Reading a Minibinder's Interface with Ribosomal Protein bS6

Target, small ribosomal subunit protein bS6 from Hippea (possibly one domain of it): MRYYELLYIVRPTMGEDELKAFIEGVAERIKAEGGEILKNEVWQKRSLAYPIKKFKQGYYILVHYKSEADTPKRIEEFLRLKEDVLRFITTYMLKKDIKVYENKKEEDGKSE
Binder, a 79-residue minibinder, as it stands at the start: QRRRERLALRIRRLIIRQMLENGGSGIIEIDPEDFPDYSEDDVAEVARMGAIELYDPFTRDELRELLAEVERELEEAAQ

Modelled complex:
């Protein structure tokens, strides 16, 4: 098990309800592939460094999850098929963020 | 500002090196301990933007050219 950060960009023309449904759908797929969601949010709406599919902006979605090593590749294969996804990348999660989730896990365990 | 630009160059160099070493198939890893003179939040943001901007549009030859340019810029900043 390792901690991963997924950052992906979706087209800026998604409506609010459509976007919410989309980011939840990606999280459900991560769970279906054995991942545990730790964070799933719109990070920013930003201008792109260069146009992608003629869009100059995108919604940047940040997902933190914990999974086995083969999950990230399966999720990226899923995202590659989504027309609304402009770019994506998975990186290893930073130690500072891992500490946050490990501390939250300890706090939740104490409440029971 | 020049301090944040230097951070961006150092991280860009690291990401390009990892992409070239892994043949484009490895997961990028940034260790904030390699950048102790910057906050972890700054390192995280610069790494996110640097990684996603480099991942898809560049060939290996283009990545080698970008690496050489980044290394030259870092050498000039050190003089």
């Amino acid at each position: 098990m390792r901690y991963y950060e997924l950052l992906y960009i979706v087209r800026p023309t998604m409506g609010e309800d459509e976007l919410k449904a989309f980011i939840e759908g990606v999280a459900e797929r991560i769970k279906a592939e054995g991942g545990e969601i730790l964070k799933n949010e719109v990070w920013q709406k930003r201008s792109l460094a260069y146009p992608i599919k003629k869009f100059k902006q995108g919604y940047y979605i940040l997902v933190h999850y914990k999974s086995e090593a083969d999950t990230p590749k399966r999720i990226e294969e899923f995202l590659r098929l989504k027309e609304d996804v402009l770019r994506f990348i998975t990186t290893y999660m930073l130690k500072k963020d891992i500490k946050v989730y490990e501390n939250k896990k300890e706090e939740d365990g104490k409440s029971e | 500002q020049r301090r944040r630009e230097r951070l961006a160059l150092r991280i860009r160099r690291l990401i390009i090196r990892q992409m070239l070493e892994n043949g484009g198939s490895g997961i990028i890893e940034i260790d904030p301990e390699d950048f102790p003179d910057y906050s972890e939040d700054d390192v995280a943001e610069v790494a996110r933007m640097g990684a996603i901007e480099l991942y898809d549009p560049f060939t290996r030859d283009e990545l080698r050219e970008l690496l050489a340019e980044v290394e030259r810029e870092l050498e000039e900043a050190a003089q």

Where do these two chains meet? On the target, the site is mostly a strand surface, rich in greasy and aromatic residues such as L7, I9, W43, Y60 and I89, with charged residues among them: E5, R46, R80, R87 and K96. The binder meets it with its second helix, roughly E40 to E53, and with two loops, one around I27 to P32 and one around Y55 and D56. Every structure and every binding outcome here is a computed estimate, and none has been tested in the laboratory. Each round asks about an edit to the running best, which at first is the starting binder.

How does R48K look for binding? R48 sits on helix 2, where it forms a salt bridge with the target's E5 and lies against L7, W43 and L62.
Prediction: poor; binding deteriorates. K48 keeps the salt bridge to E5 but touches only W43 besides, and the binder's E45 loses its salt bridge to the target's R46. The likely reason is that lysine keeps the charge but not arginine's broad contact. The running best stays as it is.

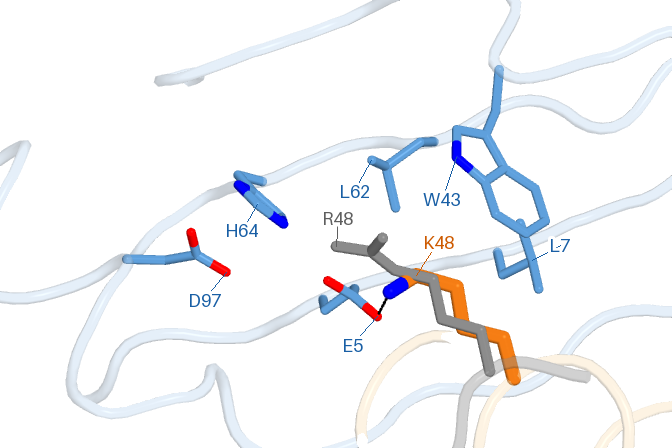
R48K on the binder, with the old side chain in gray, the new one in orange and the target's E5, L7, W43 and L62 in blue. Only one of the repeated predictions is pictured each time, with dashes for its possible hydrogen bonds; the description keeps to bonds found in a majority of the models.

Say whether R48Q hurts or helps the binder's binding to the target. The same arginine is replaced, with the same contacts at stake, but the new side chain is polar and uncharged.
Prediction: it hurts, and badly. The model no longer settles on a trustworthy arrangement, so there are no new contacts to read. Glutamine has no positive charge to offer E5, which probably matters here. R48 stays.

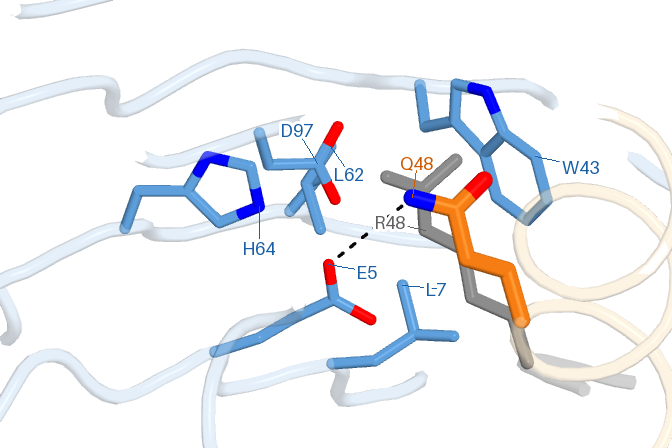
R48Q on the binder, near the target's E5, L7, W43 and L62.

What would you expect if R48Y were applied to the binder and then tested against the target? An aromatic ring now takes the place of the arginine that pairs with E5 and covers L7, W43 and L62.
Prediction: expect much weaker binding. Again the model gives no reliable placement. Tyrosine brings plenty of surface but no positive charge, so size alone seems not to be enough beside E5. The edit is dropped.

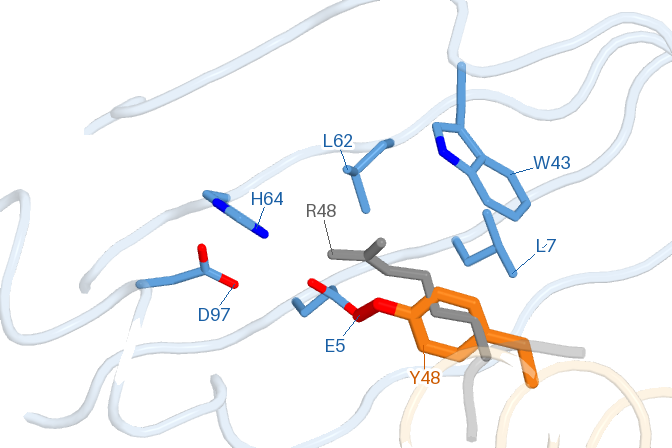
R48Y on the binder, near the target's E5, L7, W43 and L62.

Would you expect I27Y to loosen this binder's hold on the target? I27 is in the first contact loop, nestled against the target's Y4, P72, T90, T91 and Y92.
Prediction: yes, it loosens. Y27 keeps only P72, and the whole binder shifts. A44 gains contact with L94, but E45 loses its salt bridge to R46, R48 its contact with W43, and M49 its contact with Y60. Tyrosine is probably too large for the place isoleucine fills. The running best keeps I27.

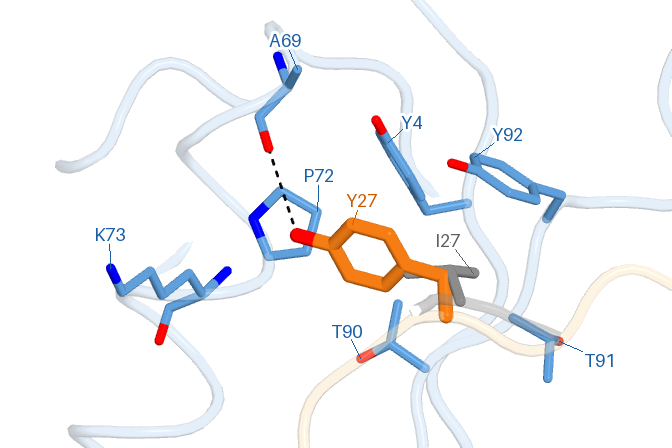
I27Y on the binder, near the target's Y4, P72, T90, T91 and Y92.

Does P57A reduce the binder's affinity for the target? P57 follows the second contact loop and has no steady contact with the target.
Prediction: no, affinity seems to increase. A57 makes only slight contact with Y50 and R87, while its neighbor D56 trades a salt bridge with R87 for one with R80. Perhaps losing proline's rigid ring lets the loop settle differently, though the contacts alone don't prove it. This edit is carried forward, so A57 joins the running best.

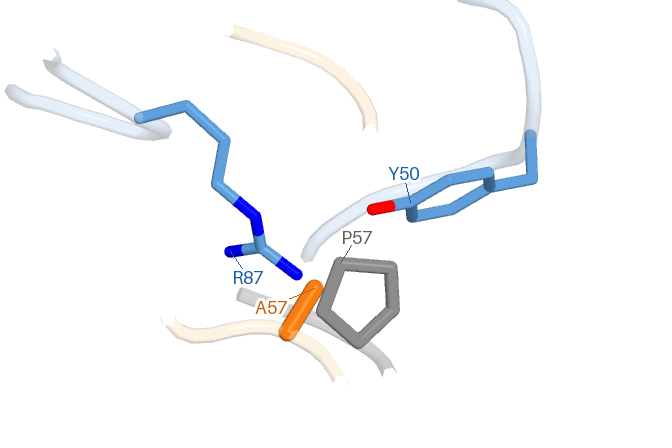
P57A on the binder, near the target's Y50 and R87.

How does R48E look for binding? This edit reverses the charge at the position that pairs with the target's E5 and lies against L7, W43 and L62.
Prediction: very poor; binding deteriorates sharply. E48 now faces E5 with like charge and has lost the other three contacts. E45 also lets go of W43 and R46, although A44 gains L94. Repulsion between two negative charges is the likely cause. R48 remains.

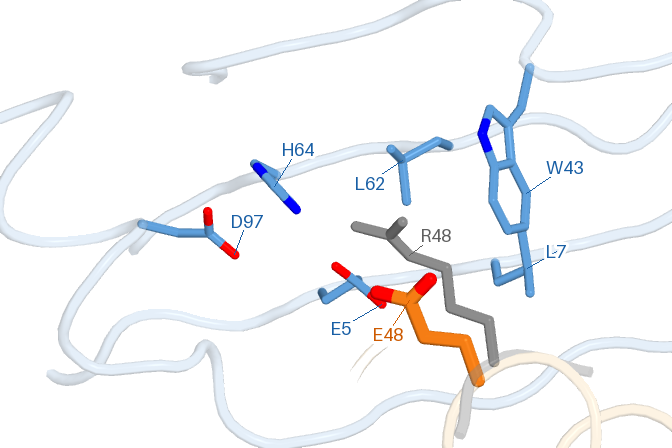
R48E on the binder, near the target's E5, L7, W43 and L62.

Say whether I52D hurts or helps the binder's binding to the target. I52, on helix 2, is buried among the target's L7, Y8, I9, R87, F88 and I89.
Prediction: it hurts, by a wide margin. No dependable arrangement comes out of the model. A charged side chain is probably a bad match for such greasy surroundings. The running best is unchanged.

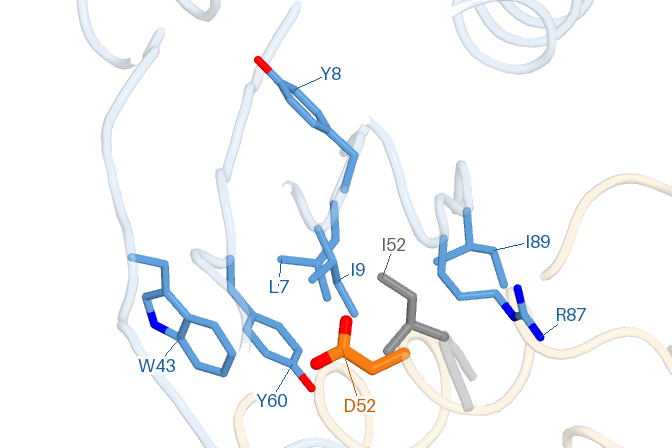
I52D on the binder, laid onto the earlier design's pose, near the target's L7, Y8, I9, R87 and I89.

What would you expect if I28Y were applied to the binder and then tested against the target? I28 touches the target's T91, and its backbone pairs with that of Y92 through a hydrogen bond.
Prediction: expect weaker binding. Y28 reaches both I89 and T91, but the backbone pairing with Y92 gives way to a hydrogen bond from the binder's backbone to T91, and Y55 loses contact with E76. The bulkier ring may disturb how the loop lies along the target. I28 stays.

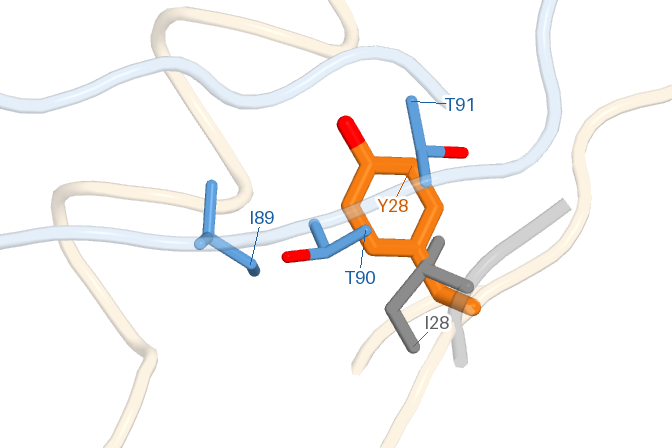
I28Y on the binder, near the target's I89, T90 and T91.

Would you expect I52H to loosen this binder's hold on the target? The greasy pocket of L7, Y8, I9, R87, F88 and I89 now receives a ring that is polar.
Prediction: yes, it loosens greatly. As with aspartate, the model finds no convincing arrangement. Histidine's polarity is the probable problem. The edit is not kept.

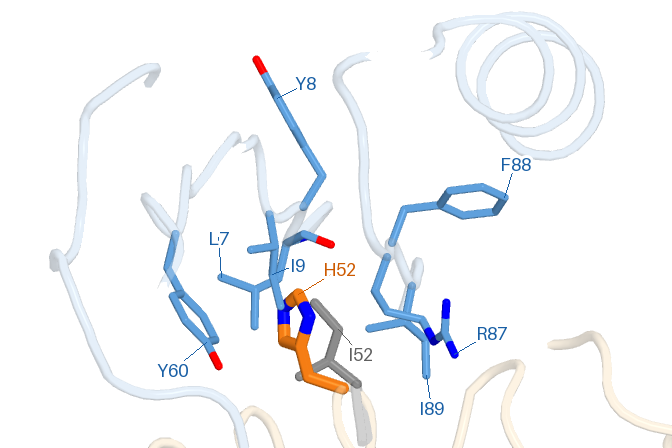
I52H on the binder, laid onto the earlier design's pose, near the target's L7, Y8, I9, F88 and I89.

Does D56I + A57P + L66R reduce the binder's affinity for the target? D56 holds a salt bridge with the target's R80, A57 lightly meets Y50 and R87, and L66, on helix 3, has no steady contact.
Prediction: yes, affinity seems to fall a long way. I56 lies against Y50 and R87, while P57 and R66 touch nothing steadily. Y55 loses its contacts with E76, and E45 its salt bridge to R46. Losing the charge that pairs with R80 may contribute, but the three edits can't be separated. All are dropped.

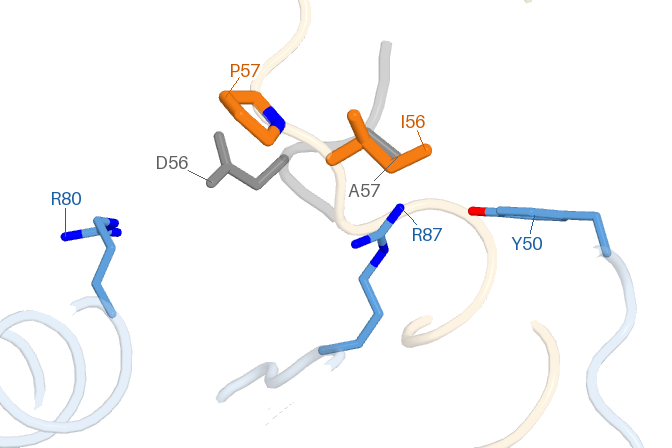
D56I and A57P on the binder, near the target's Y50, R80 and R87.

How does E29M look for binding? E29, in the first contact loop, rests against the target's Y92.
Prediction: poor; binding deteriorates. M29 rests against Y92 just as before, so the contacts don't explain the loss. The edit does remove a negative charge, which may matter, but that is only a guess. E29 stays in the running best.

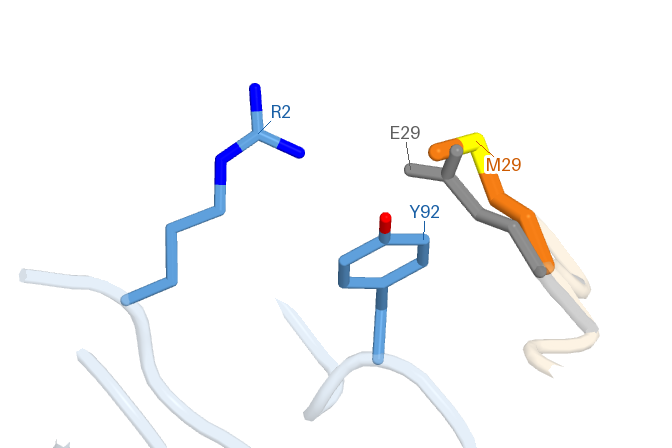
E29M on the binder, near the target's R2 and Y92.

Say whether A44R + A51L + Y55T hurts or helps the binder's binding to the target. A44 grazes L94, A51 touches I89, and Y55 hydrogen-bonds to E76 and lies against E76, F88 and I89.
Prediction: it hurts, severely. R44 gains L94 and a salt bridge to D97 but sits near the like charge of K96. L51 reaches I89 and T91. T55 keeps I89 and a backbone hydrogen bond to R87, yet loses E76 and F88, and I28 loses its contacts with T91 and Y92. Threonine's smaller size may cost some of that contact, though no single edit can be blamed. None is kept.

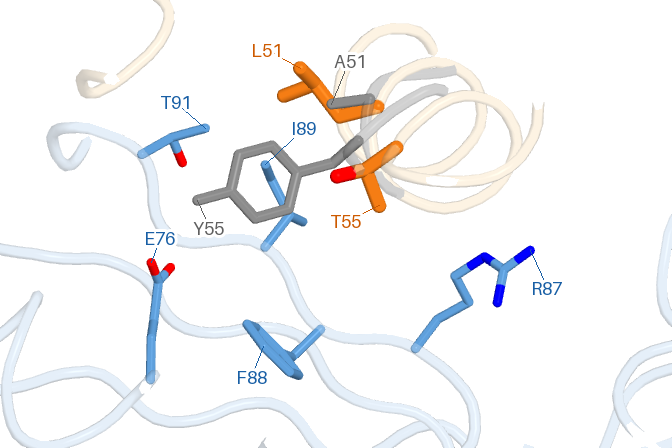
Y55T and A51L on the binder, near the target's E76, R87, F88, I89 and T91.

What would you expect if E53F were applied to the binder and then tested against the target? E53, at the end of helix 2, lies against A49, and its backbone hydrogen-bonds to Y50.
Prediction: expect stronger binding. F53 keeps that hydrogen bond and now meets I9, L48, A49, Y50, I52 and Y60 on the target. A large aromatic ring probably suits this greasy patch better than a charged side chain. F53 enters the running best.

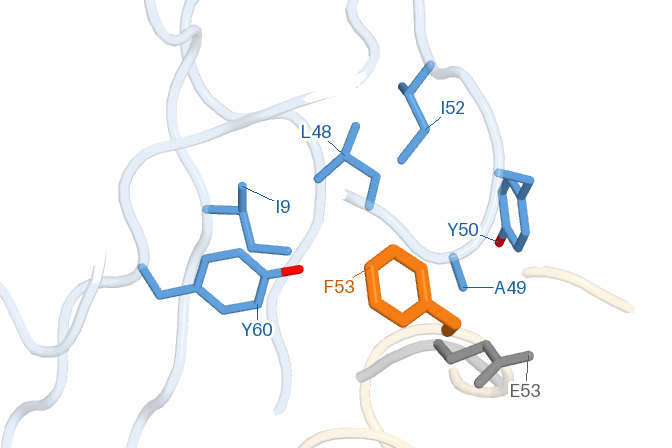
E53F on the binder, near the target's I9, L48, A49, Y50, I52 and Y60.

Would you expect I27T to loosen this binder's hold on the target? I27 here touches T90, T91 and Y92.
Prediction: yes, it loosens. T27 touches those three and Y4 as well, and I28 picks up I89 and backbone pairing with T90, so a count of neighbors would mislead. Threonine is more polar than isoleucine, and perhaps gains less from the same surroundings. I27 is retained.

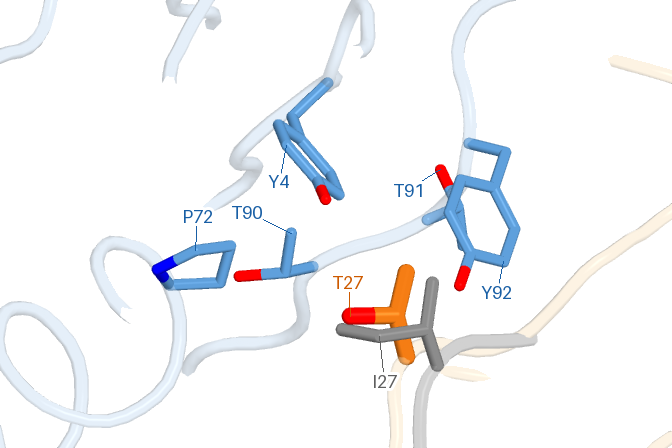
I27T on the binder, near the target's Y4, P72, T90, T91 and Y92.

Does E29L + I30T + E40D reduce the binder's affinity for the target? E29 has a salt bridge with R2 and touches Y92, I30 grazes L94, and E40 lies against K96.
Prediction: yes, affinity seems to drop heavily. The model offers no trustworthy arrangement, so the contacts can't say which edit does the damage. Losing the charge opposite R2 is one possible factor. The running best stands.

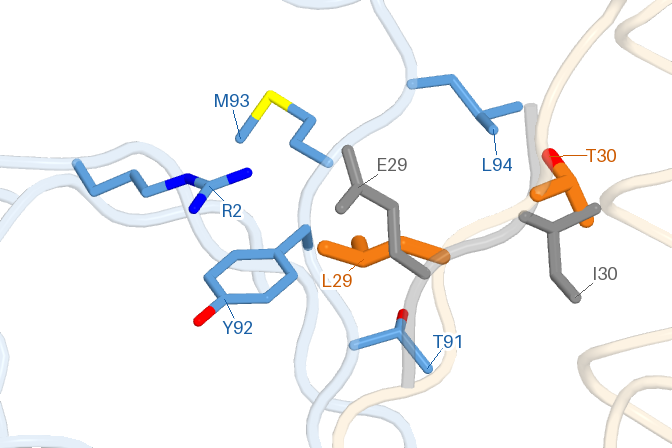
E29L and I30T on the binder, laid onto the earlier design's pose, near the target's R2, T91, Y92 and L94.

How does L14D + E40D + D56E look for binding? L14, on helix 1, has no steady target contact, E40 lies against K96, and D56 has a salt bridge with R80.
Prediction: promising; binding improves. D14 still touches nothing steadily, D40 still meets K96, and E56 keeps R80 while coming near the like charge of E76. These contacts don't explain the gain, and the credit can't be divided. All three edits are carried forward.

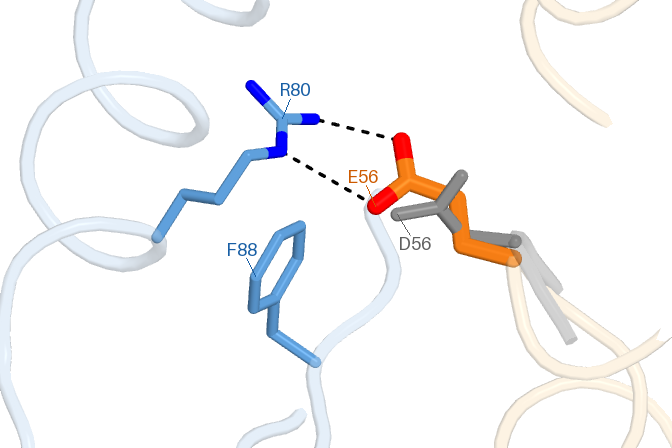
D56E on the binder, near the target's R80 and F88.

Say whether I27M + E56Y + A57G hurts or helps the binder's binding to the target. I27 touches Y4, P72, T91 and Y92, E56 pairs with R80 but sits near E76, and A57 brushes Y50 and R87.
Prediction: it hurts, and strongly. No reliable arrangement emerges. Tyrosine can't replace the salt bridge to R80, which may be part of the trouble, but the edits came together. None is adopted.

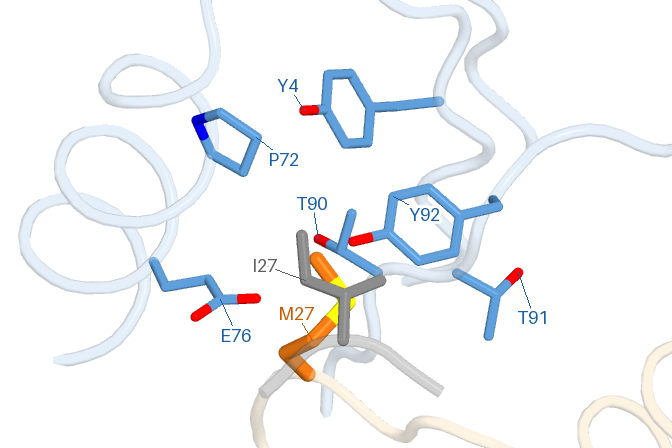
I27M on the binder, near the target's Y4, P72, T90, T91 and Y92.

What would you expect if I27L + I28F + I52V were applied to the binder and then tested against the target? All three are greasy residues swapped for greasy ones: I27 against Y4, P72, T91 and Y92, I28 against T91 with backbone pairing to Y92, and I52 in its pocket of L7, Y8, I9, R87, F88 and I89.
Prediction: expect weaker binding. L27 loses P72 and T91 but gains T90, F28 gains I89 but loses the pairing with Y92, and V52 loses only Y8. Small differences in size and shape may add up, though no one edit is isolated. The three isoleucines stay.

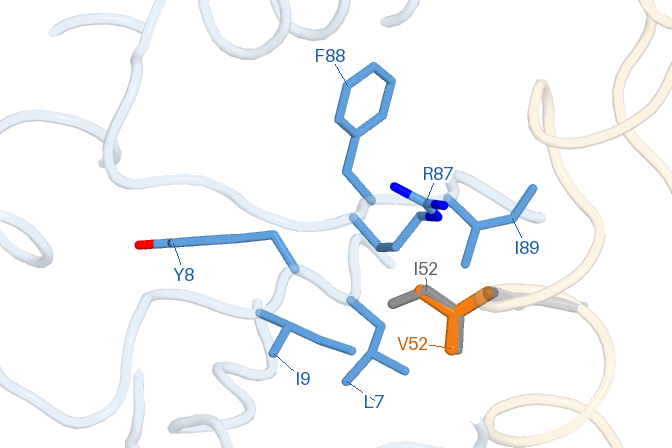
I52V on the binder, near the target's L7, Y8, I9, R87, F88 and I89.

Would you expect A51V to loosen this binder's hold on the target? A51, on helix 2, only just meets I89.
Prediction: yes, it loosens dramatically. V51 makes fuller contact with I89, and E56 moves out of reach of E76's like charge, so the contacts alone would not foretell the loss. Perhaps there is too little room for the extra bulk. A51 stays.

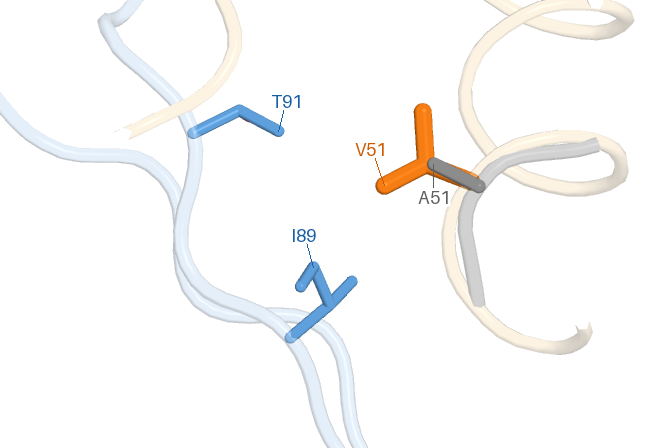
A51V on the binder, near the target's I89 and T91.

The overall best is therefore the design carrying P57A, E53F and L14D + E40D + D56E, predicted to bind far better than the starting binder.
Final binder: QRRRERLALRIRRDIIRQMLENGGSGIIEIDPEDFPDYSDDDVAEVARMGAIFLYEAFTRDELRELLAEVERELEEAAQ

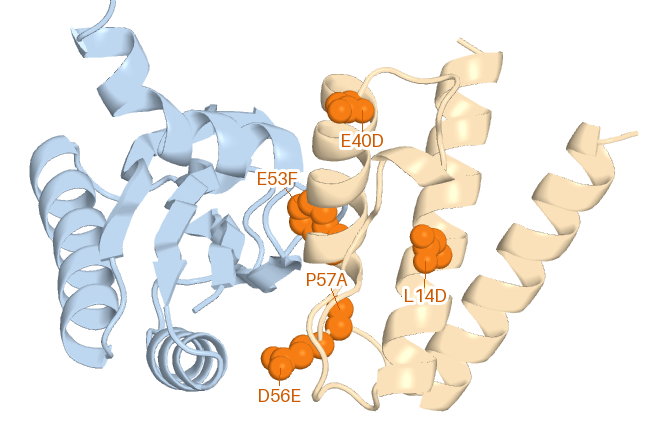
The whole final complex, with the target in pale blue, the binder in pale orange and the side chains that differ from the start shown as orange spheres.

What, then, does this target want from a binder? The predictions favor an arginine at 48, pairing with the target's E5 and covering L7, W43 and L62: lysine is worse, and uncharged or negative side chains are far worse. They favor isoleucine at 52, in the pocket around L7, I9, F88 and I89, where aspartate and histidine both fail badly; valine is tried only alongside other edits, so its own effect is unknown. At 53, a large aromatic side chain is favored over glutamate, spreading across I9, Y50 and Y60.

In the first loop, isoleucine at 27 is preferred to tyrosine and threonine, and isoleucine at 28 to tyrosine. Leucine and methionine at 27, and phenylalanine at 28, appear only in losing combinations. Glutamate at 29 is favored over methionine, for reasons the contacts leave unclear. At 51, small alanine is favored over valine, and at 57 alanine over proline. A negative side chain at 56 can pair with R80, and both designs that remove it fare far worse, but always with other edits present.

What to avoid, on these predictions, is negative charge facing E5, polar groups in the pocket at 52, and added bulk at 51. The rounds also teach caution: T27 and V51 both gain contacts and still lose, so more contact does not by itself mean better predicted binding.